The target is an antibiotic biosynthesis monooxygenase from Actinomycetes.

Target sequence: MDSYVLVVADVSCDPKDVDAFGRVMREFAAACREEPGCLSYEIFRSEDVPERFVFLEKYVDSAAFAAHRACDHYRDIGLARLLPLITAHDVRMYDRPREVPPE

Starting nanobody, numbered sequentially along the chain: QVQLVESGGGLVQAGGSLRLSCGASGTTFIFTLMGWYRQASGKQRELVASILIDGLANYADSVKGRFTISRDNAKNTVYLQMNSLKPEDTAVYYCKAQDLTLRSLSLYWGQGTQVTVSS

The predicted pose of the binder on its target:
């Protein structure tokens, strides 16, 4: 039975920056996947609102998420290159999420 | 309440220099990211330069080598030194301050200061 921390980041950029945001976002995701505590890092773009993105991230625990925010790539890509493009940001963190059983 | 106030704009001849300042008031909070944006008449607002709390700066290609961003965290102020100004630098310049929390983005804009570069 594996436990993890699920992070759901709902992030938007200016419509004119969608392509630039996507390129930087893919570079950032590749770096994040190299973190020992990162179990998965998936990026989704809204079909209805092209400038809105959702990041689904899984970390081994909350300490691993704290370590993620302390990484060089978080500062150098996340804060220095993505943040300037961000117009809206809502991050939710769920410790050991439980699946509702299927019927 | 947080307010960002720009100053230092004006009319200058091409080749000249201006120094913009933006002070944050209503808070002792030091923002993770501060920056300058500009909007020329009829165009979209664009990033000019940004600077992290520790001093790491980024610049638009069109201003690299001519503009320098800096910040004074003790005064909660960001600066833009603009050298070798060109008519195409004419725009309203806006200060922006950002910080991230897990639950939200803190994002503030100044009211803008006009920079006009005559040929």
């Amino acid at each position: 039975m594996d436990s993890y921390v699920l992070v759901v980041a709902d992030v938007s950029c200016d419509p004119k920056d969608v392509d630039a945001f996507g390129r930087v976002m893919r570079e950032f995701a590749a770096a994040c996947r190299e973190e020992p505590g990162c179990l998965s890092y998936e990026i989704f773009r809204s079909e209805d609102v092209p400038e809105r993105f959702v990041f689904l991230e899984k970390y081994v625990d909350s300490a691993a998420f704290a370590a993620h925010r302390a990484c060089d790539h978080y500062r150098d890509i996340g804060l220095a290159r993505l943040l300037p493009l961000i117009t809206a940001h809502d991050v939710r963190m769920y410790d050991r999420p439980r699946e509702v059983p299927p019927e | 309440q947080v307010q960002l106030v720009e100053s230092g704009g004006g009319l200058v001849q091409a080749g000249g220099s201006l120094r913009l300042s933006c002070g944050a008031s209503g808070t002792t909070f030091i923002f993770t990211l501060m920056g300058w944006y500009r909007q020329a008449s009829g165009k979209q607002r664009e990033l000019v330069a940004s600077i992290l709390i520790d001093g790491l700066a980024n610049y638009a290609d069109s201003v690299k080598g001519r503009f320098t961003i800096s910040r004074d965290n003790a005064k909660n102020t960001v600066y833009l030194q603009m050298n070798s100004l060109k008519p195409e630098d004419t725009a309203v310049y806006y200060c922006k301050a950002q910080d991230l929390t897990l639950r939200s983005l803190s994002l503030y804009w100044g009211q803008g200061t006009q920079v006009t570069v005559s040929s």

All structures and outcomes described here are computed predictions, and none has been measured in an experiment.

Q: With the starting nanobody as the reference, what does the replacement D54L in CDR2 do?

A: Predicted affinity decreases. The binder's Asp54 forms a salt bridge with the target's Arg75, which uncharged leucine cannot make. That loss is a likely cause, though the variant has no reliable bound structure to inspect.

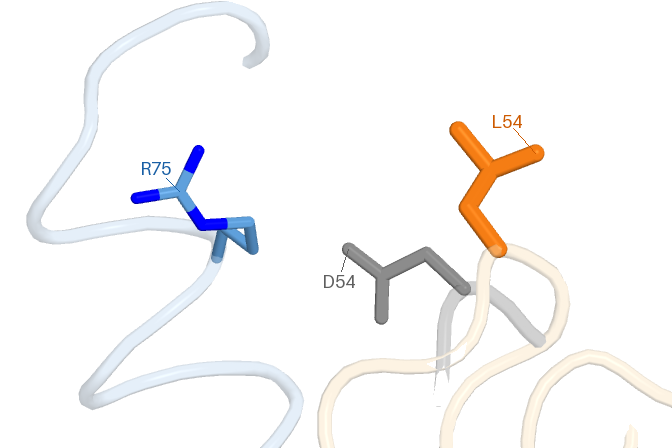
D54L beside target Arg75, with the old side chain in gray, the new one in orange and the target's residues in blue. Here and below, any dashes link polar atoms that lie close in one sampled model; the text counts only contacts that most of the models share.

Q: How does L52F, also in CDR2, fare?

A: It comes out behind in the prediction. Leu52 rests against Leu79 and Ala80 on a target helix. A rigid ring may be too bulky there, but the variant's placement is too uncertain to confirm this.

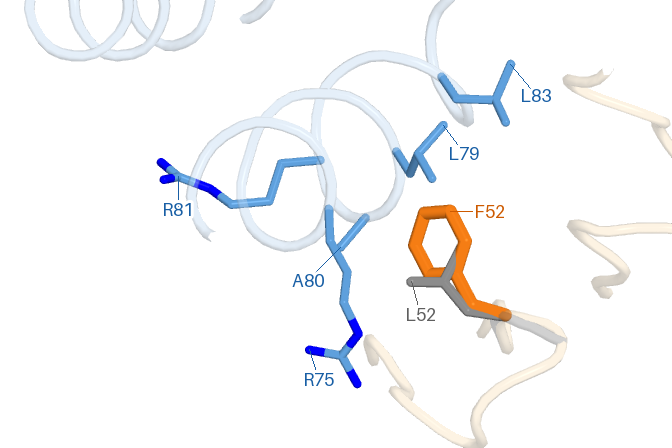
L52F laid onto the reference pose, near target Arg75, Leu79, Ala80, Arg81 and Leu83.

Q: What about D54T, which puts a small polar side chain in CDR2?

A: Computed binding goes down, and no dependable pose emerges. Threonine can form hydrogen bonds but lacks the charge that pairs with target Arg75, so polarity alone seems insufficient.

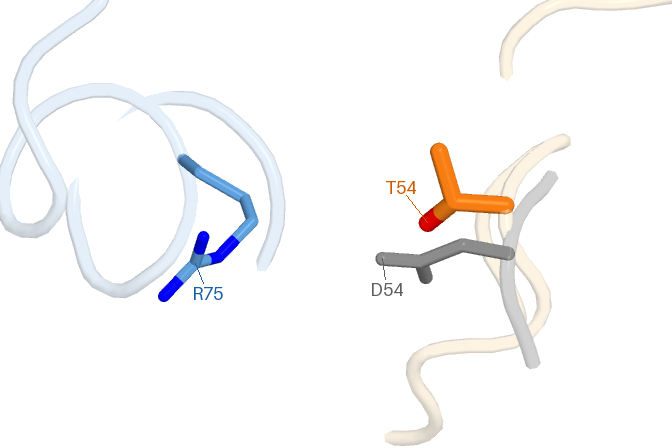
D54T with target Arg75.

Q: What happens with L102E in CDR3?

A: Predicted affinity increases, and this variant becomes the reference. Leu102 lies against target Phe65 and Val91 and shares a backbone hydrogen bond with Val91. Glu102 instead forms a salt bridge with Arg69 on a target helix. The binder's Arg103 takes over the bond to Val91 and leaves the like-charged target Arg92. Both the new charge pair and the eased repulsion may help.

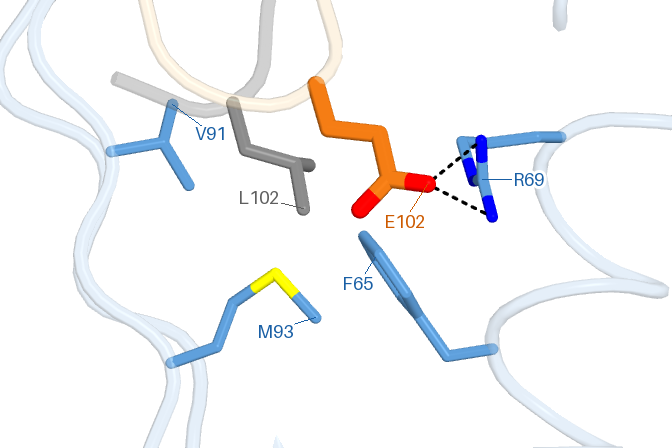
L102E among target Phe65, Arg69, Val91 and Met93.

Q: What is the effect of L33P in CDR1?

A: The variant is predicted to bind far more weakly and cannot be placed with confidence. Leu33 covers the target's nonpolar Leu83 and Pro84. Proline has less reach and restricts the backbone, so it may both remove that contact and distort the loop.

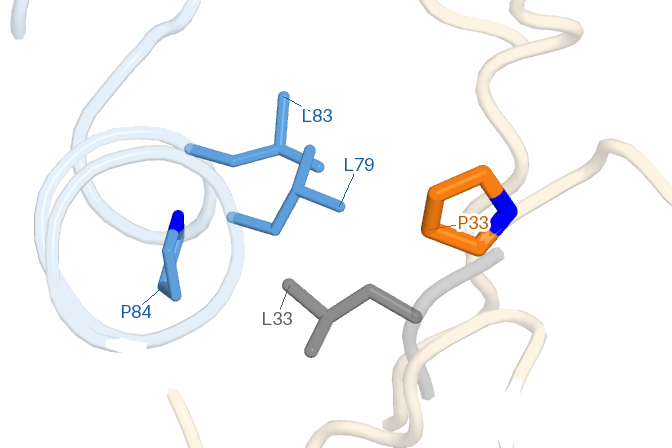
L33P facing target Leu79, Leu83 and Pro84.

Q: How does L56M in CDR2 compare with the reference?

A: It falls behind in the prediction. Methionine touches target Arg75 and Asp76 just as leucine does, so the local contacts do not explain the result. Elsewhere, binder Arg103 again approaches target Arg92, a possible source of repulsion.

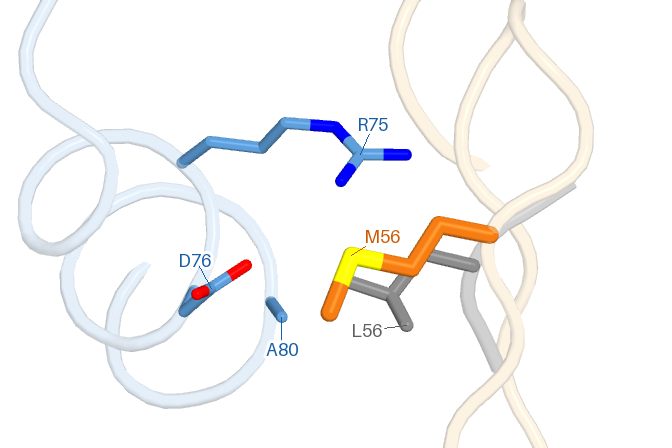
L56M near target Arg75, Asp76 and Ala80.

Q: What follows from S50E in CDR2?

A: Computed binding goes down sharply, with no trustworthy pose. Ser50 only grazes target Ala80 and Pro84. A longer, charged glutamate probably crowds this nonpolar spot or buries a charge without a partner.

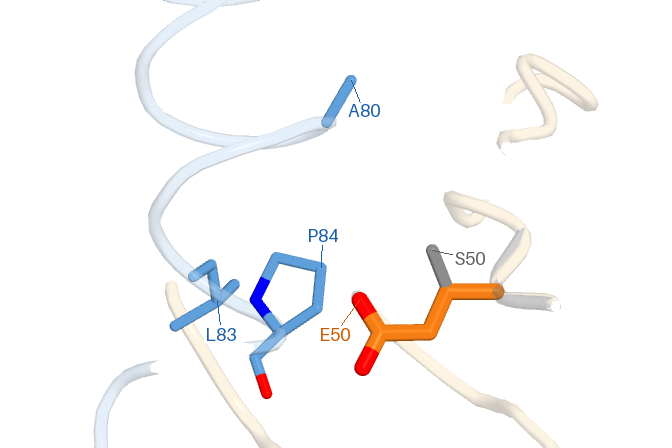
S50E laid onto the reference pose, with target Ala80, Leu83 and Pro84.

Q: Where does L107R in CDR3 leave the design?

A: Its predicted affinity decreases, and the bound arrangement becomes uncertain. Leu107 brushes target Ile86 and Thr87, neither of which offers arginine an opposite charge. Even this light contact may be better served by a nonpolar side chain.

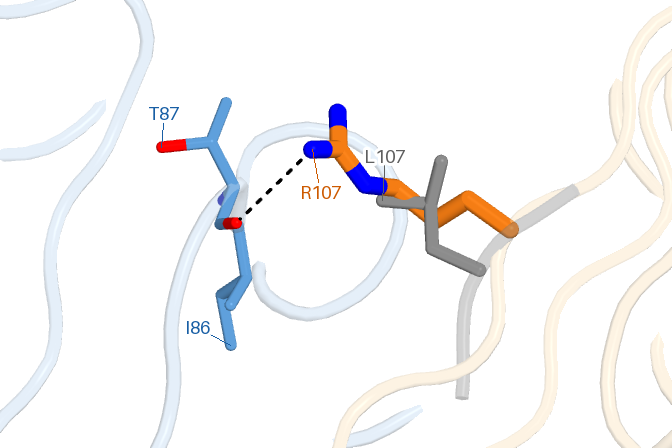
L107R beside target Ile86 and Thr87.

Q: What does N58D do in CDR2?

A: It is predicted to bind more weakly. Asn58 makes faint contact with target Ala80 and Arg81. Aspartate might seem a natural partner for that arginine, but the variant settles into no reliable pose, and the cause remains unclear.

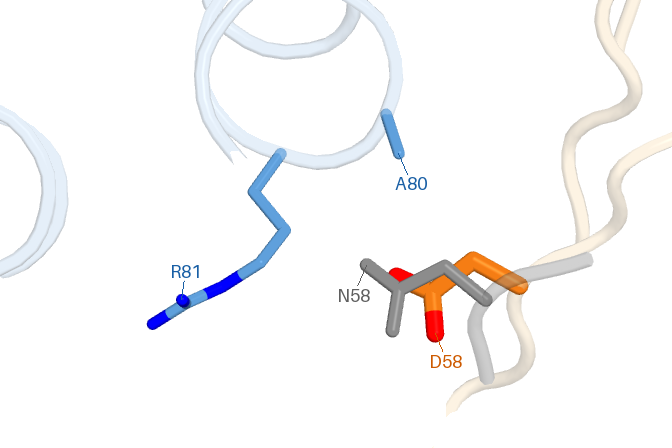
N58D beside target Ala80 and Arg81.

Q: How does D99R, a charge reversal in CDR3, turn out?

A: It comes out ahead in the prediction and joins L102E in the reference. Neither side chain touches the target steadily, although binder Thr32 gains a contact with target Leu83. The effect may be indirect, perhaps through loop shape.

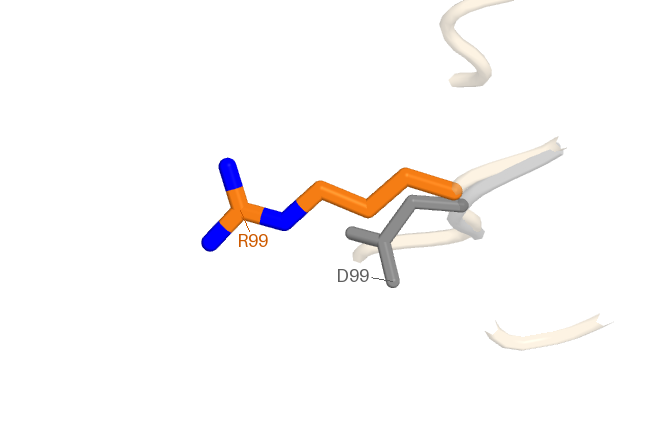
D99R, with no target residue close enough to draw.

Q: What happens when Q98M and T101R enter CDR3 together?

A: Computed binding goes up, and both replacements are carried forward. Gln98 donates a hydrogen bond to the backbone of target Leu83, whereas Met98 nestles against that residue, a plausible nonpolar match. Position 101 has no lasting target contact before or after. Binder Leu47 now meets target Pro84, while binder Thr32 and Leu105 lose touch with target Leu83 and Ile86, respectively. Neither replacement is tested alone, so the credit belongs to the pair.

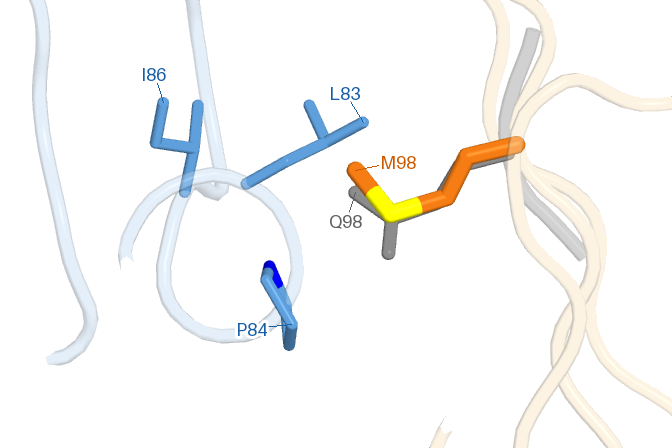
Q98M near target Leu83, Pro84 and Ile86.

Q: What about combining L56Q in CDR2 with E102R in CDR3?

A: Predicted affinity decreases. Leu56 lies along target Arg75, Asp76 and Ala80, while Gln56 hydrogen-bonds to the first two and leaves Ala80. Glu102 touches target Met93 in this reference, and Arg102 keeps that contact and adds backbone hydrogen bonds to target His89 and Val91. Among other shifts, binder Arg103 gains a salt bridge with target Asp90, but binder Asn58 loses a hydrogen bond to the Ala80 backbone. The losses around Ala80 may outweigh the new bonds, though the two replacements cannot be judged separately.

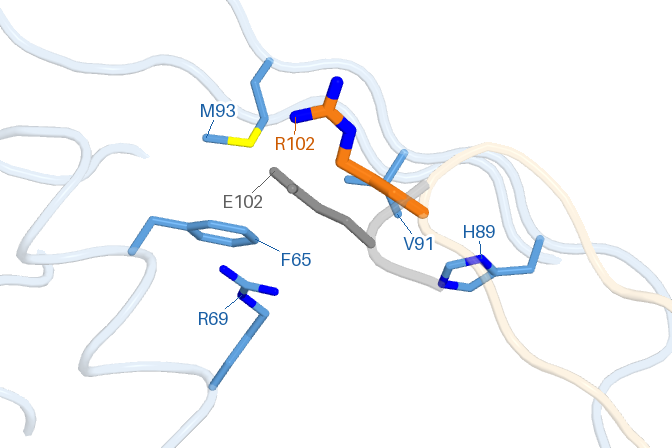
E102R among target Phe65, Arg69, His89, Val91 and Met93.

Q: How does L33A in CDR1 fare alongside L107P in CDR3?

A: This variant comes out far behind in the prediction. Ala33 scarcely reaches target Leu83 and gives up Pro84, and Pro107 loses the contact that Leu107 has with target Thr87. The bond from binder Asn58 to target Ala80 also disappears. Removing either leucine could be responsible, in keeping with the earlier variants at both positions.

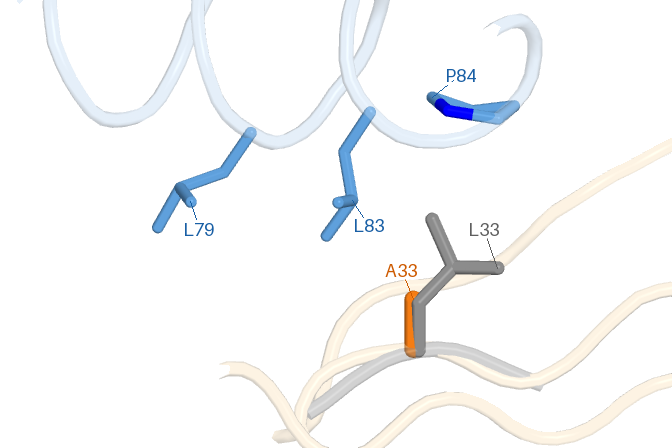
L33A facing target Leu79, Leu83 and Pro84.

Q: What is the effect of S106D in CDR3?

A: Computed binding is essentially unchanged, and the reference keeps its serine. Neither residue holds a contact with the target. Binder Arg103 regains a backbone hydrogen bond with target Val91, without evident benefit.

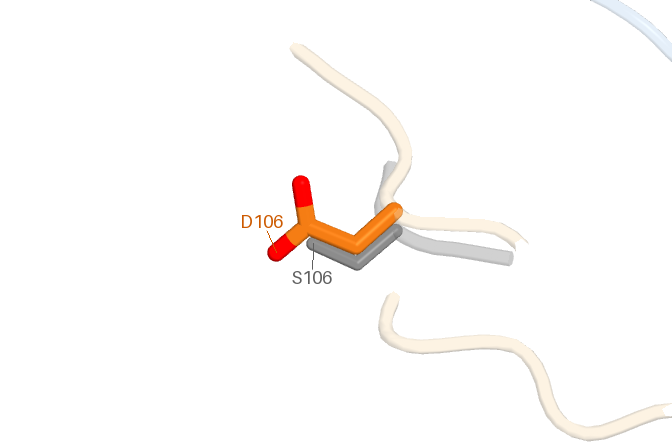
S106D, with no target residue near enough to show.

Q: What happens when D54N turns the CDR2 acid into an amide?

A: The nanobody is predicted to bind more weakly. Asn54 only skims target Arg75, where Asp54 forms a salt bridge. Binder Leu56 also loses Arg75, and binder Asn58 loses its bond to target Ala80. Since asparagine nearly matches aspartate in shape, this points to the charge itself, as the leucine and threonine variants also suggest.

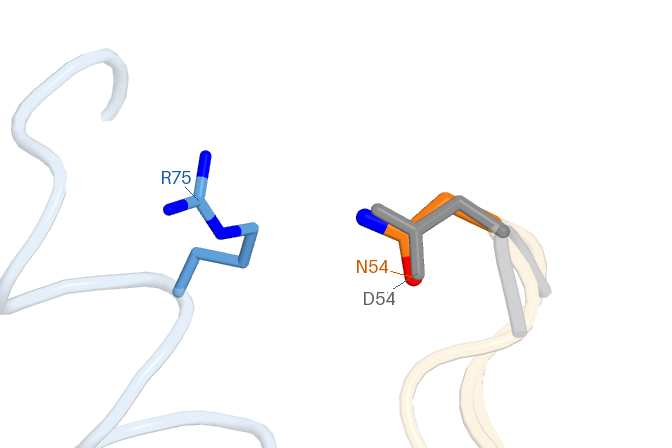
D54N with target Arg75.

Q: What does L100A do in CDR3?

A: Computed binding goes down. Leu100 sits against target Leu83 and His89, which alanine hardly reaches. The neighboring binder residues Arg101 and Glu102 gain backbone hydrogen bonds, but binder Leu47 leaves target Pro84 and binder Arg103 nears target Arg92. Reduced nonpolar contact is a plausible cause.

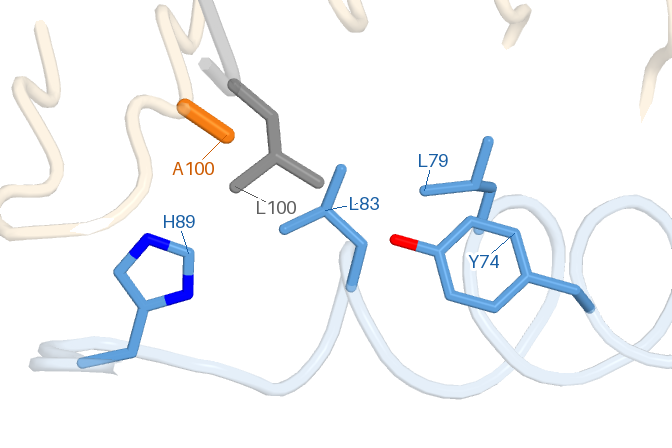
L100A among target Tyr74, Leu79, Leu83 and His89.

Q: How does I53S in CDR2 compare with the reference?

A: It is predicted to bind more tightly and becomes the reference. Neither isoleucine nor serine engages the target steadily, so the contacts do not explain the gain.

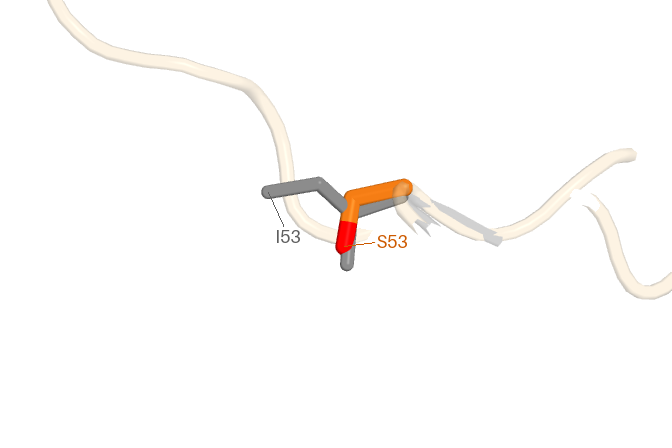
I53S, with no target residue within drawing distance.

Q: What follows from L56Y, an aromatic replacement in CDR2?

A: Predicted affinity decreases, so leucine stays. Tyr56 meets the same target residues, Arg75, Asp76 and Ala80. However, binder Ser50 parts from target Pro84, and binder Asn58 loses its bond to Ala80. The larger ring may nudge CDR2 out of position.

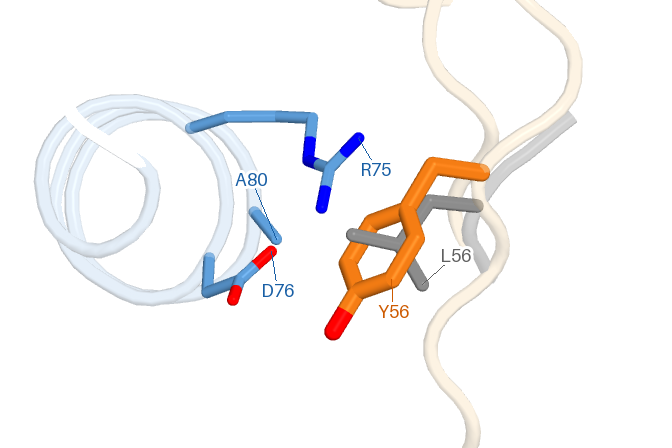
L56Y near target Arg75, Asp76 and Ala80.

The best design overall carries I53S, Q98M, D99R, T101R and L102E. It comes out far ahead of the starting nanobody in the prediction, and its interface is modelled with moderate confidence.

Final sequence: QVQLVESGGGLVQAGGSLRLSCGASGTTFIFTLMGWYRQASGKQRELVASILSDGLANYADSVKGRFTISRDNAKNTVYLQMNSLKPEDTAVYYCKAMRLRERSLSLYWGQGTQVTVSS

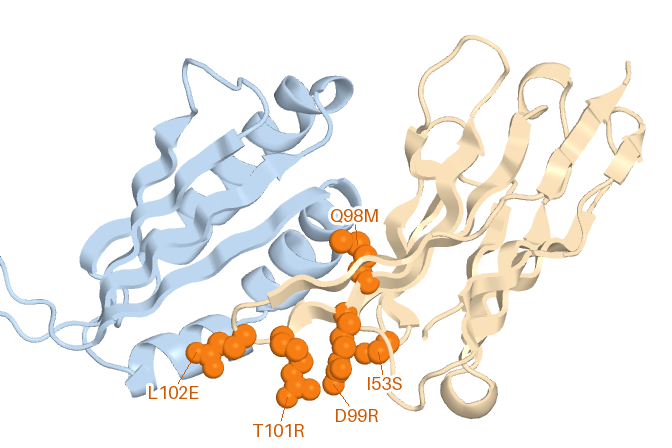
The whole final complex, with the target in pale blue, the binder in pale orange and the side chains that differ from the start as orange spheres.

The predictions favor a binder that covers the target's helical patch of Leu79, Ala80, Leu83 and Pro84 with medium-sized nonpolar side chains: leucine at binder positions 33, 47, 52 and 56, and methionine at 98, tested only together with Arg101. Binder Tyr37, Asn58 and Lys96 add hydrogen bonds to the backbone of that patch. Beside it, position 54 is best left negatively charged, facing target Arg75.

In CDR3, the predictions favor glutamate at 102, near target Arg69 and Met93, although its salt bridge does not persist in the final model. They also favor leucine at 107, against target Thr87, and at 100, even though Leu100 is not among the final contacts. Ser53 and Arg99 suggest that binder positions without direct contact are worth varying too.

The predictions argue against shortening the interface leucines or replacing them with proline, placing aromatic rings at 52 or 56, neutralizing 54, and adding an acid at 50 or 58 or an arginine at 107. Extra hydrogen bonds alone do not ensure higher predicted affinity, especially when contact with the helical patch is lost.